# Reshaping a nanobody against a Ruminococcus nucleotidyltransferase domain protein

The starting design is a nanobody that rests all three CDR loops on a nucleotidyltransferase domain protein from Ruminococcus, covering an acidic helix and a neighbouring strand. All structures and binding effects described here come from computational prediction, with no laboratory measurement behind them.

Target sequence: MVTLEEMLNDETIQDIIKYAKQYDLDKVVLFGSRAKGIARKFSDYDLLIYGDEPSMLDYYLFLTDEYLSPYSFDVVIDGHYSKELKEEVDNTGVVIYEKVR

Starting binder: QVQLQESGGGLVQPGGSLRLSCAASGSIFSRSAFGWYRQAPGKQREQVATILVEQYIEYADSVKGRFTISRDNAKNTVYLQMNSLKPEDTAVYYCNAKWRTSSGKTEESWGQGTQVTVSS

Co-folded model of the target and the binder:
Amino acid sequence: MVTLEEMLNDETIQDIIKYAKQYDLDKVVLFGSRAKGIARKFSDYDLLIYGDEPSMLDYYLFLTDEYLSPYSFDVVIDGHYSKELKEEVDNTGVVIYEKVR
Amino acid sequence: QVQLQESGGGLVQPGGSLRLSCAASGSIFSRSAFGWYRQAPGKQREQVATILVEQYIEYADSVKGRFTISRDNAKNTVYLQMNSLKPEDTAVYYCNAKWRTSSGKTEESWGQGTQVTVSS
Repeated sequence: MVTLEEMLNDETIQDIIKYAKQYDLDKVVLFGSRAKGIARKFSDYDLLIYGDEPSMLDYYLFLTDEYLSPYSFDVVIDGHYSKELKEEVDNTGVVIYEKVR
Repeated sequence: QVQLQESGGGLVQPGGSLRLSCAASGSIFSRSAFGWYRQAPGKQREQVATILVEQYIEYADSVKGRFTISRDNAKNTVYLQMNSLKPEDTAVYYCNAKWRTSSGKTEESWGQGTQVTVSS
């Protein structure tokens, strides 16, 4: 099982968090195989992001269109997910960033 | 800043269709979140549809399956296709844009509105 501490040593996850702060997001949840500790070498980073709409849009466009990485990102925006996805995130998702009030 | 101008409203019979357009000016169209809102006489303005990117769209329950929001980044235009119109859809329809400034603040702009009247 991969701990949160081990996830935070991942340079890509460090960048995900760095840019979440820069774009003023409220929260980022990692889900999918990397959150479950069963990821392969080049498995996607599956992210559910929270924030106001313009901030989420800017982050989405940056991470999917501009960020240079050998990995693929599946960025899901709060409020825009299937019931099945919400259940997966609720069961196995890991909050990797949350804005301090 | 984004300036917005709506068009395409009018009088239509129940069951009819209209396509609203919102022409946007300004350099940040592709980085703006857009929406359509409506206000009927004596009621509060309500959300009809919002679009961030084409795969991230939200609709009010009252219009799901009948209305479609879209954006054309090449034309700097947002559309609302309204099908199966009902008298309760009668309202002034407003286009809205929200964007993040270079300082990180969220700003907002509204169009002037276009009247849609659904009457038998």

Numbering runs sequentially along each chain, without an antibody scheme. In the binder's CDR1, R31 pairs with target D58. CDR2 lies across target E53, L57, Y60, I77 and H80, while CDR3 reaches target Q22, Y23 and the start of the acidic helix. Each step makes swaps in the parent, meaning the best design so far.

## Contacts along the acidic helix

Binder Q55 hydrogen-bonds to target Y60, and binder K98 grazes target P54. Would you expect Q55->L/K98->V to loosen the binder's hold?

Yes, the predicted hold loosens, so the parent stays. The variant has no reliable placement on the target. Leucine cannot make glutamine's side-chain hydrogen bond, which may matter, although either swap could be responsible.

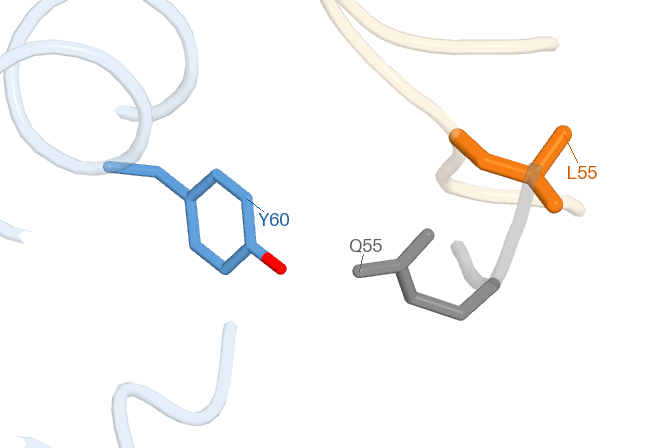
Q55->L near target Y60, overlaid on the parent's pose, with the old side chain gray, the new one orange and the target blue. Only one of the repeated predictions is pictured each time, with dashes for its possible hydrogen bonds; the description keeps to bonds found in a majority of the models.

Binder S32 brushes target L57, while binder R100 hydrogen-bonds to the backbone of target Q22 and lies against Y23, P54, S55 and D58. Does S32->R/R100->I help or hurt?

It hurts predicted binding and is dropped. No clear pose emerges. Isoleucine probably lacks the reach and the polar tip needed to replace arginine, though crowding at position 32 is also possible.

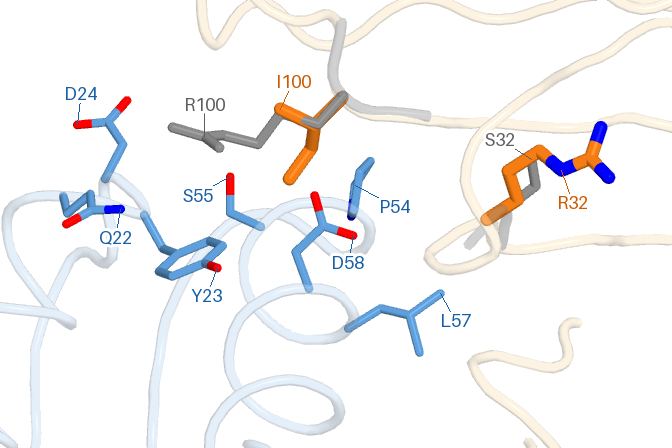
R100->I and S32->R, overlaid on the parent's pose, with target Q22, Y23, P54, S55, L57 and D58.

Binder R31 forms a salt bridge with target D58, and binder W99 just reaches target P54. Does R31->N/W99->M favour or disfavour binding?

It disfavours binding in the model, and the parent stands. The variant's placement is uncertain. Neutral asparagine cannot keep the salt bridge, and removing tryptophan might also unsettle CDR3.

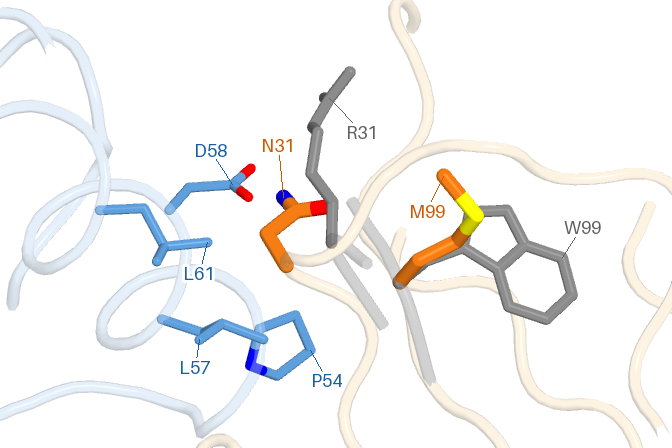
R31->N and W99->M, overlaid on the parent's pose, with target P54, L57, D58 and L61.

Binder A33 makes only glancing contact with target E53 and L57, and the backbone of binder I57 hydrogen-bonds to target H80. Is A33->T/I57->T better, worse or the same as the parent?

Predicted binding is about the same, so neither swap is kept. T33 now presses against target E53 and L57, but binder L52 loses its contact with L57, so gain and loss may cancel. Binder T57 retains the bond to H80, as a backbone interaction can.

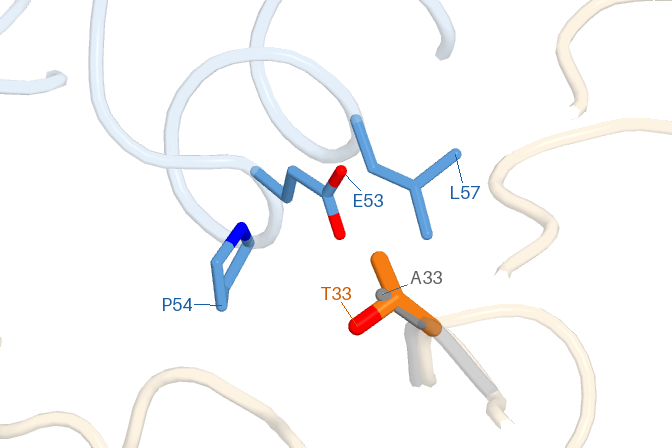
A33->T beside target E53, P54 and L57.

Binder T106 hydrogen-bonds to target D52 and rests on target P54, which binder K98 only skims. Which describes K98->R/T106->F: better, worse or a tie?

Worse, by prediction, and the pair is discarded. There is no dependable pose to inspect. Since K98->R preserves charge, the likelier cause is replacing threonine's hydroxyl with a bulky ring beside an aspartate, but the swaps are not separated.

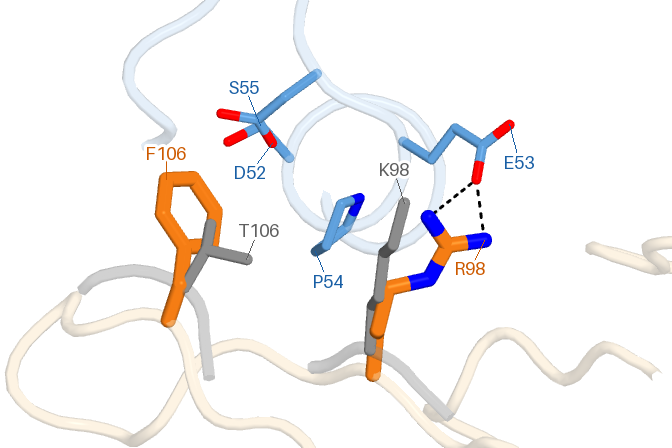
T106->F and K98->R beside target D52, E53, P54 and S55.

## CDR2, the strand and the flanking loops

Binder S32 sits at the fringe of target L57, and binder Q55 still bonds to target Y60. Would you expect S32->L/Q55->R to loosen the hold?

No, the predicted hold tightens, and this variant becomes the parent. R55 forms a salt bridge with target D74 on the strand. L32 hardly engages target L57, and binder L52 slips off that residue. The new charge pair is the most plausible source of the gain, though it is not tested alone.

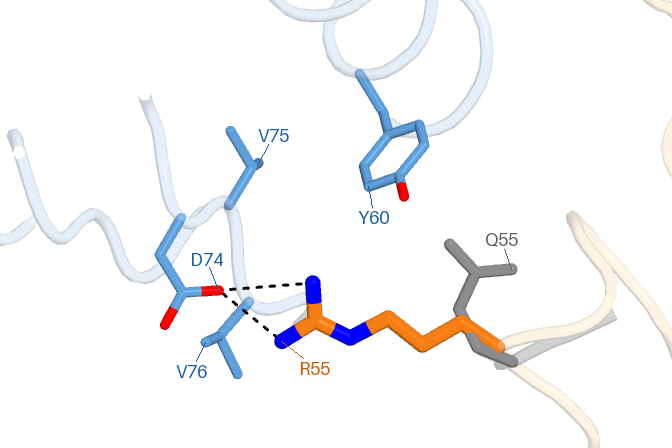
Q55->R with target Y60, D74, V75 and V76.

Binder L52 now lies against target E53 and I77. Does L52->R help or hurt?

It hurts predicted binding badly, so leucine stays. No convincing pose remains. Although target E53 offers an opposite charge, the space beside I77 probably cannot accommodate a long, charged side chain.

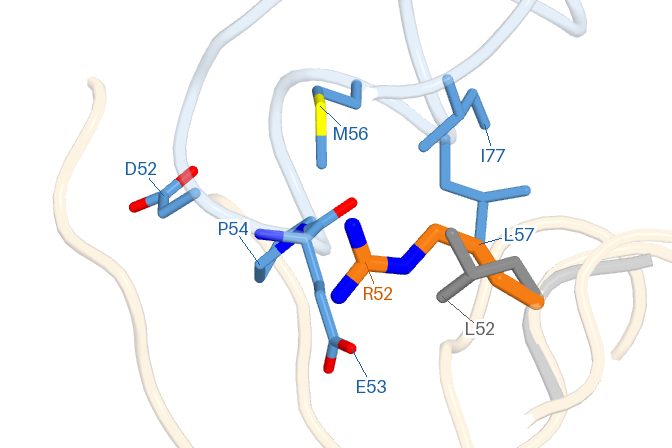
L52->R, overlaid on the parent's pose, with target E53, L57, I77 and their neighbours.

Binder Y56 nestles among target Y60, V76, I77 and H80 and hydrogen-bonds to the V75 backbone. Binder I57 now only grazes H80. Does Y56->R/I57->L favour or disfavour binding?

It disfavours modelled binding and is set aside. R56 keeps the V75 bond and the contacts with I77 and H80, but loses Y60 and V76. Binder L57 makes a backbone bond to H80, and binder L52 regains target L57, yet binder R55 loses its bridge to D74. The lost ring packing and salt bridge appear to outweigh the gains.

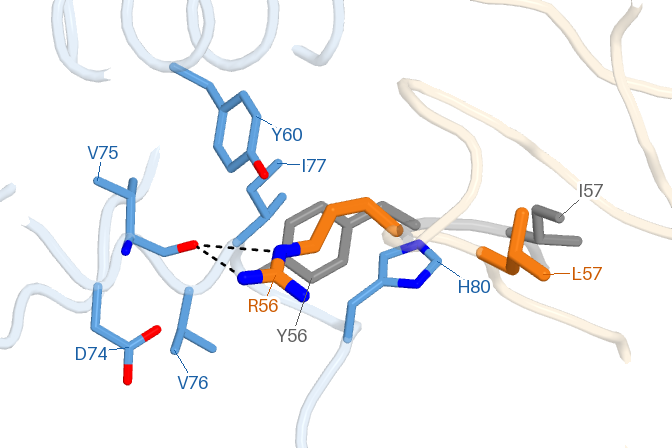
Y56->R and I57->L with target Y60, D74, V75, V76, I77 and H80.

In this parent, binder R100 rests on target P54 and S55 and hydrogen-bonds to S55. Is R100->Y better, worse or the same?

Far worse in the prediction, so arginine remains. The variant cannot be placed with confidence. This single swap shows that position 100 matters, perhaps because a flexible, positive side chain suits the acidic surroundings better than a rigid, neutral ring.

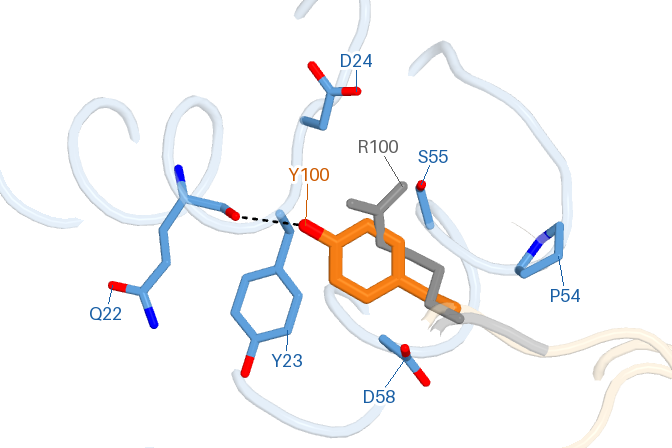
R100->Y with target Q22, Y23, D24, P54, S55 and D58.

Binder Y56 still contacts target Y60, H80 and the strand, while binder T106 bonds to target D52. How would you class Y56->I/T106->D: better, worse or a tie?

Predicted binding is far worse, and the parent is retained. No trustworthy pose is found. Isoleucine lacks the broad face of a ring, and aspartate would bring a negative charge close to D52. Either could explain the drop.

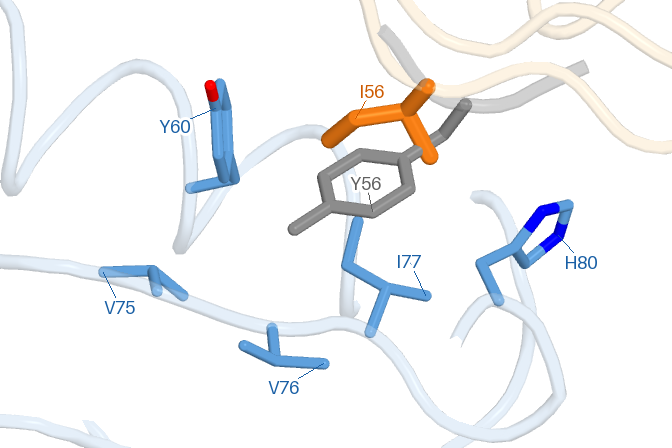
Y56->I with target Y60, V75, V76, I77 and H80.

Binder A33 scarcely reaches target L57, and binder Y56 combines ring packing with its bond to the target V75 backbone. Would you expect A33->V/Y56->F to loosen the hold?

No, the modelled hold tightens, and both swaps carry forward. V33 fits against target E53, P54 and L57, and binder L52 recovers its L57 contact. F56 gives up the hydrogen bond but keeps target Y60, V76, I77 and H80. The ring seems to matter more than its hydroxyl, and valine may fill a gap, though neither swap can take sole credit.

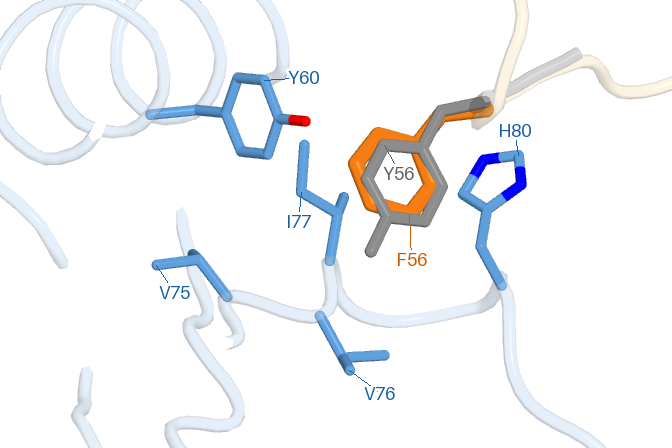
Y56->F with target Y60, V75, V76, I77 and H80.

## CDR1 and its neighbours on the helix face

Binder S30 lightly touches target L57 and L61. Does S30->R help or hurt?

It helps predicted binding and joins the parent. R30 forms a salt bridge with target D65, farther along the helix. Arginine's length likely brings a positive charge to an acid that serine cannot reach.

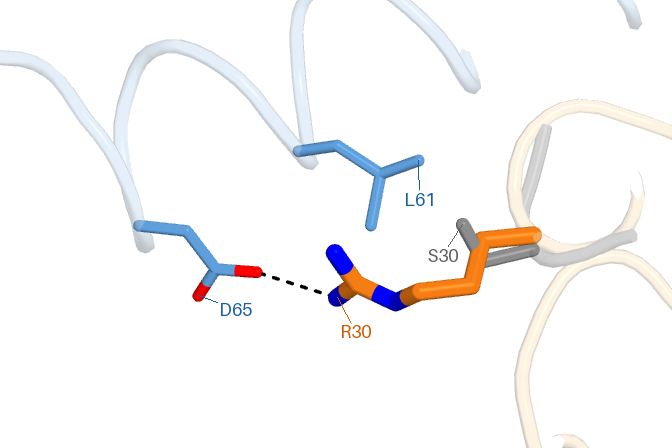
S30->R with target L61 and D65.

Binder R31 pairs with target D58, while binder R100 now bonds to the target Q22 backbone and leans on Y23 and S55. Does R31->L/R100->K favour or disfavour binding?

It strongly disfavours computed binding, and both arginines stay. The pose becomes unreliable. Leucine cannot form the salt bridge, and lysine keeps the charge without arginine's flat hydrogen-bonding group. Both losses may contribute.

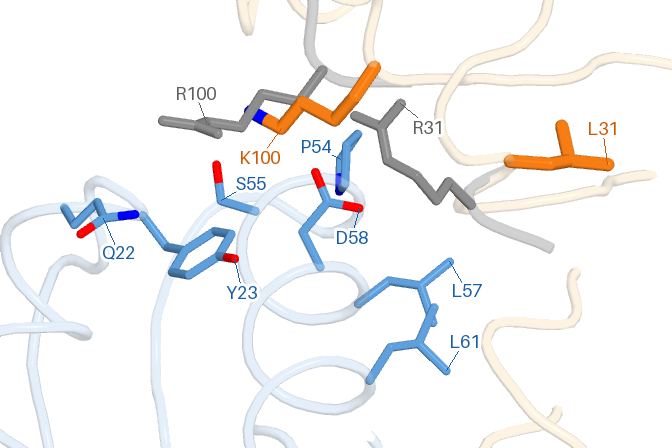
R100->K and R31->L, overlaid on the parent's pose, with target Q22, Y23, S55, D58 and their neighbours.

Binder R30 bridges to target D65, and binder L52 sits against target E53, L57 and I77. Is R30->S/L52->V better, worse or the same as the parent?

It is predicted to be far worse and is not kept. S30 merely brushes target L57 and L61, while V52 keeps leucine's partners. Binder R31 even gains a bridge to target E66, and binder I57 a backbone bond to target H80. Losing the D65 bridge probably costs something, and valine may fit less snugly, but the contacts do not explain so large a drop.

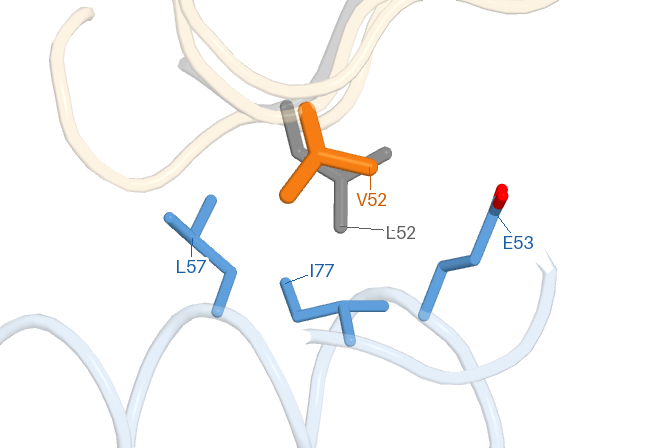
L52->V with target E53, L57 and I77.

Binder F34 has no lasting contact with the target, and binder V53 rests on target Y60. How would you tag F34->V/V53->T: better, worse or a tie?

Better, by prediction, and it becomes the parent. T53 still rests on Y60, and V34 likewise has no consistent target partner. The contacts leave this gain unexplained.

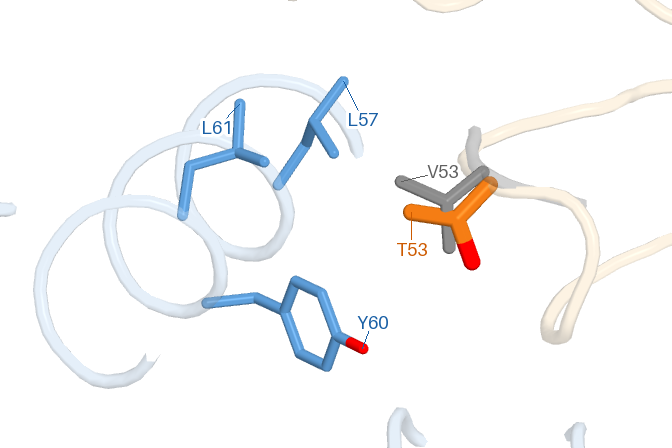
V53->T with target L57, Y60 and L61.

Binder R30 pairs with target D65, whereas binder E58 sits near the like charge of target E53. Would you expect R30->S/E58->K to loosen the hold?

Yes, the predicted hold loosens, and the parent stays. S30 again only grazes target L57 and L61, and K58 skims target E53 and H80 without forming a salt bridge. Any relief from repulsion apparently fails to repay the lost D65 bridge.

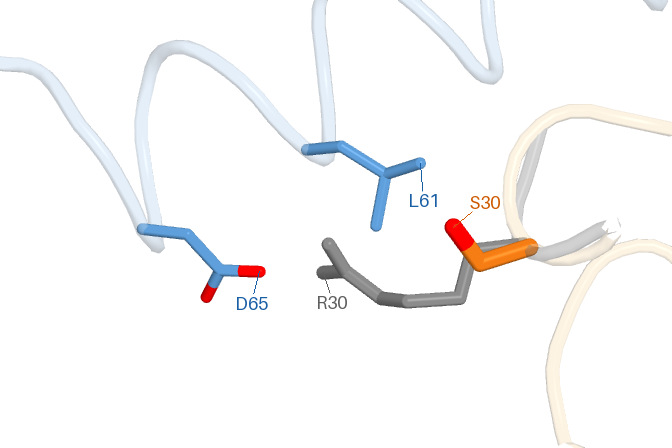
R30->S with target L61 and D65.

## The whole interface

The best design carries S30->R/S32->L/A33->V/F34->V/V53->T/Q55->R/Y56->F. It is predicted to bind far better than the starting design, with a confidently modelled interface.

Final binder: QVQLQESGGGLVQPGGSLRLSCAASGSIFRRLVVGWYRQAPGKQREQVATILTERFIEYADSVKGRFTISRDNAKNTVYLQMNSLKPEDTAVYYCNAKWRTSSGKTEESWGQGTQVTVSS

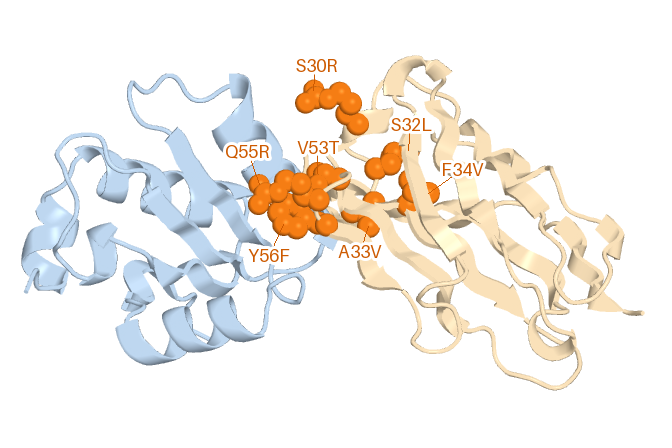
The final complex, with the target pale blue, the binder pale orange and side chains that differ from the start as orange spheres.

The predictions favour arginines that reach this target's acids: binder R30 to D65, R31 to D58 and R55 to D74. The evidence is cleanest for R30, which is tested alone.

Between these charges, they favour nonpolar packing. Binder V33 and L52 sit around target E53 and L57, and an aromatic ring at binder position 56 meets target Y60, V76, I77 and H80 without needing a hydroxyl. A small branched residue at binder position 53 also rests on Y60. In CDR3, they favour keeping R100 beside target Q22, Y23 and S55, and T106 as a hydrogen-bond partner for target D52.

The clearest choices to avoid are arginine at binder position 52 and tyrosine at 100. Paired swaps also caution against removing the binder's salt bridges, losing the ring at 56, or placing a bulky or acidic residue at 106. Even on this acidic surface, added positive charge appears to help only where it reaches a partner without disturbing the packing.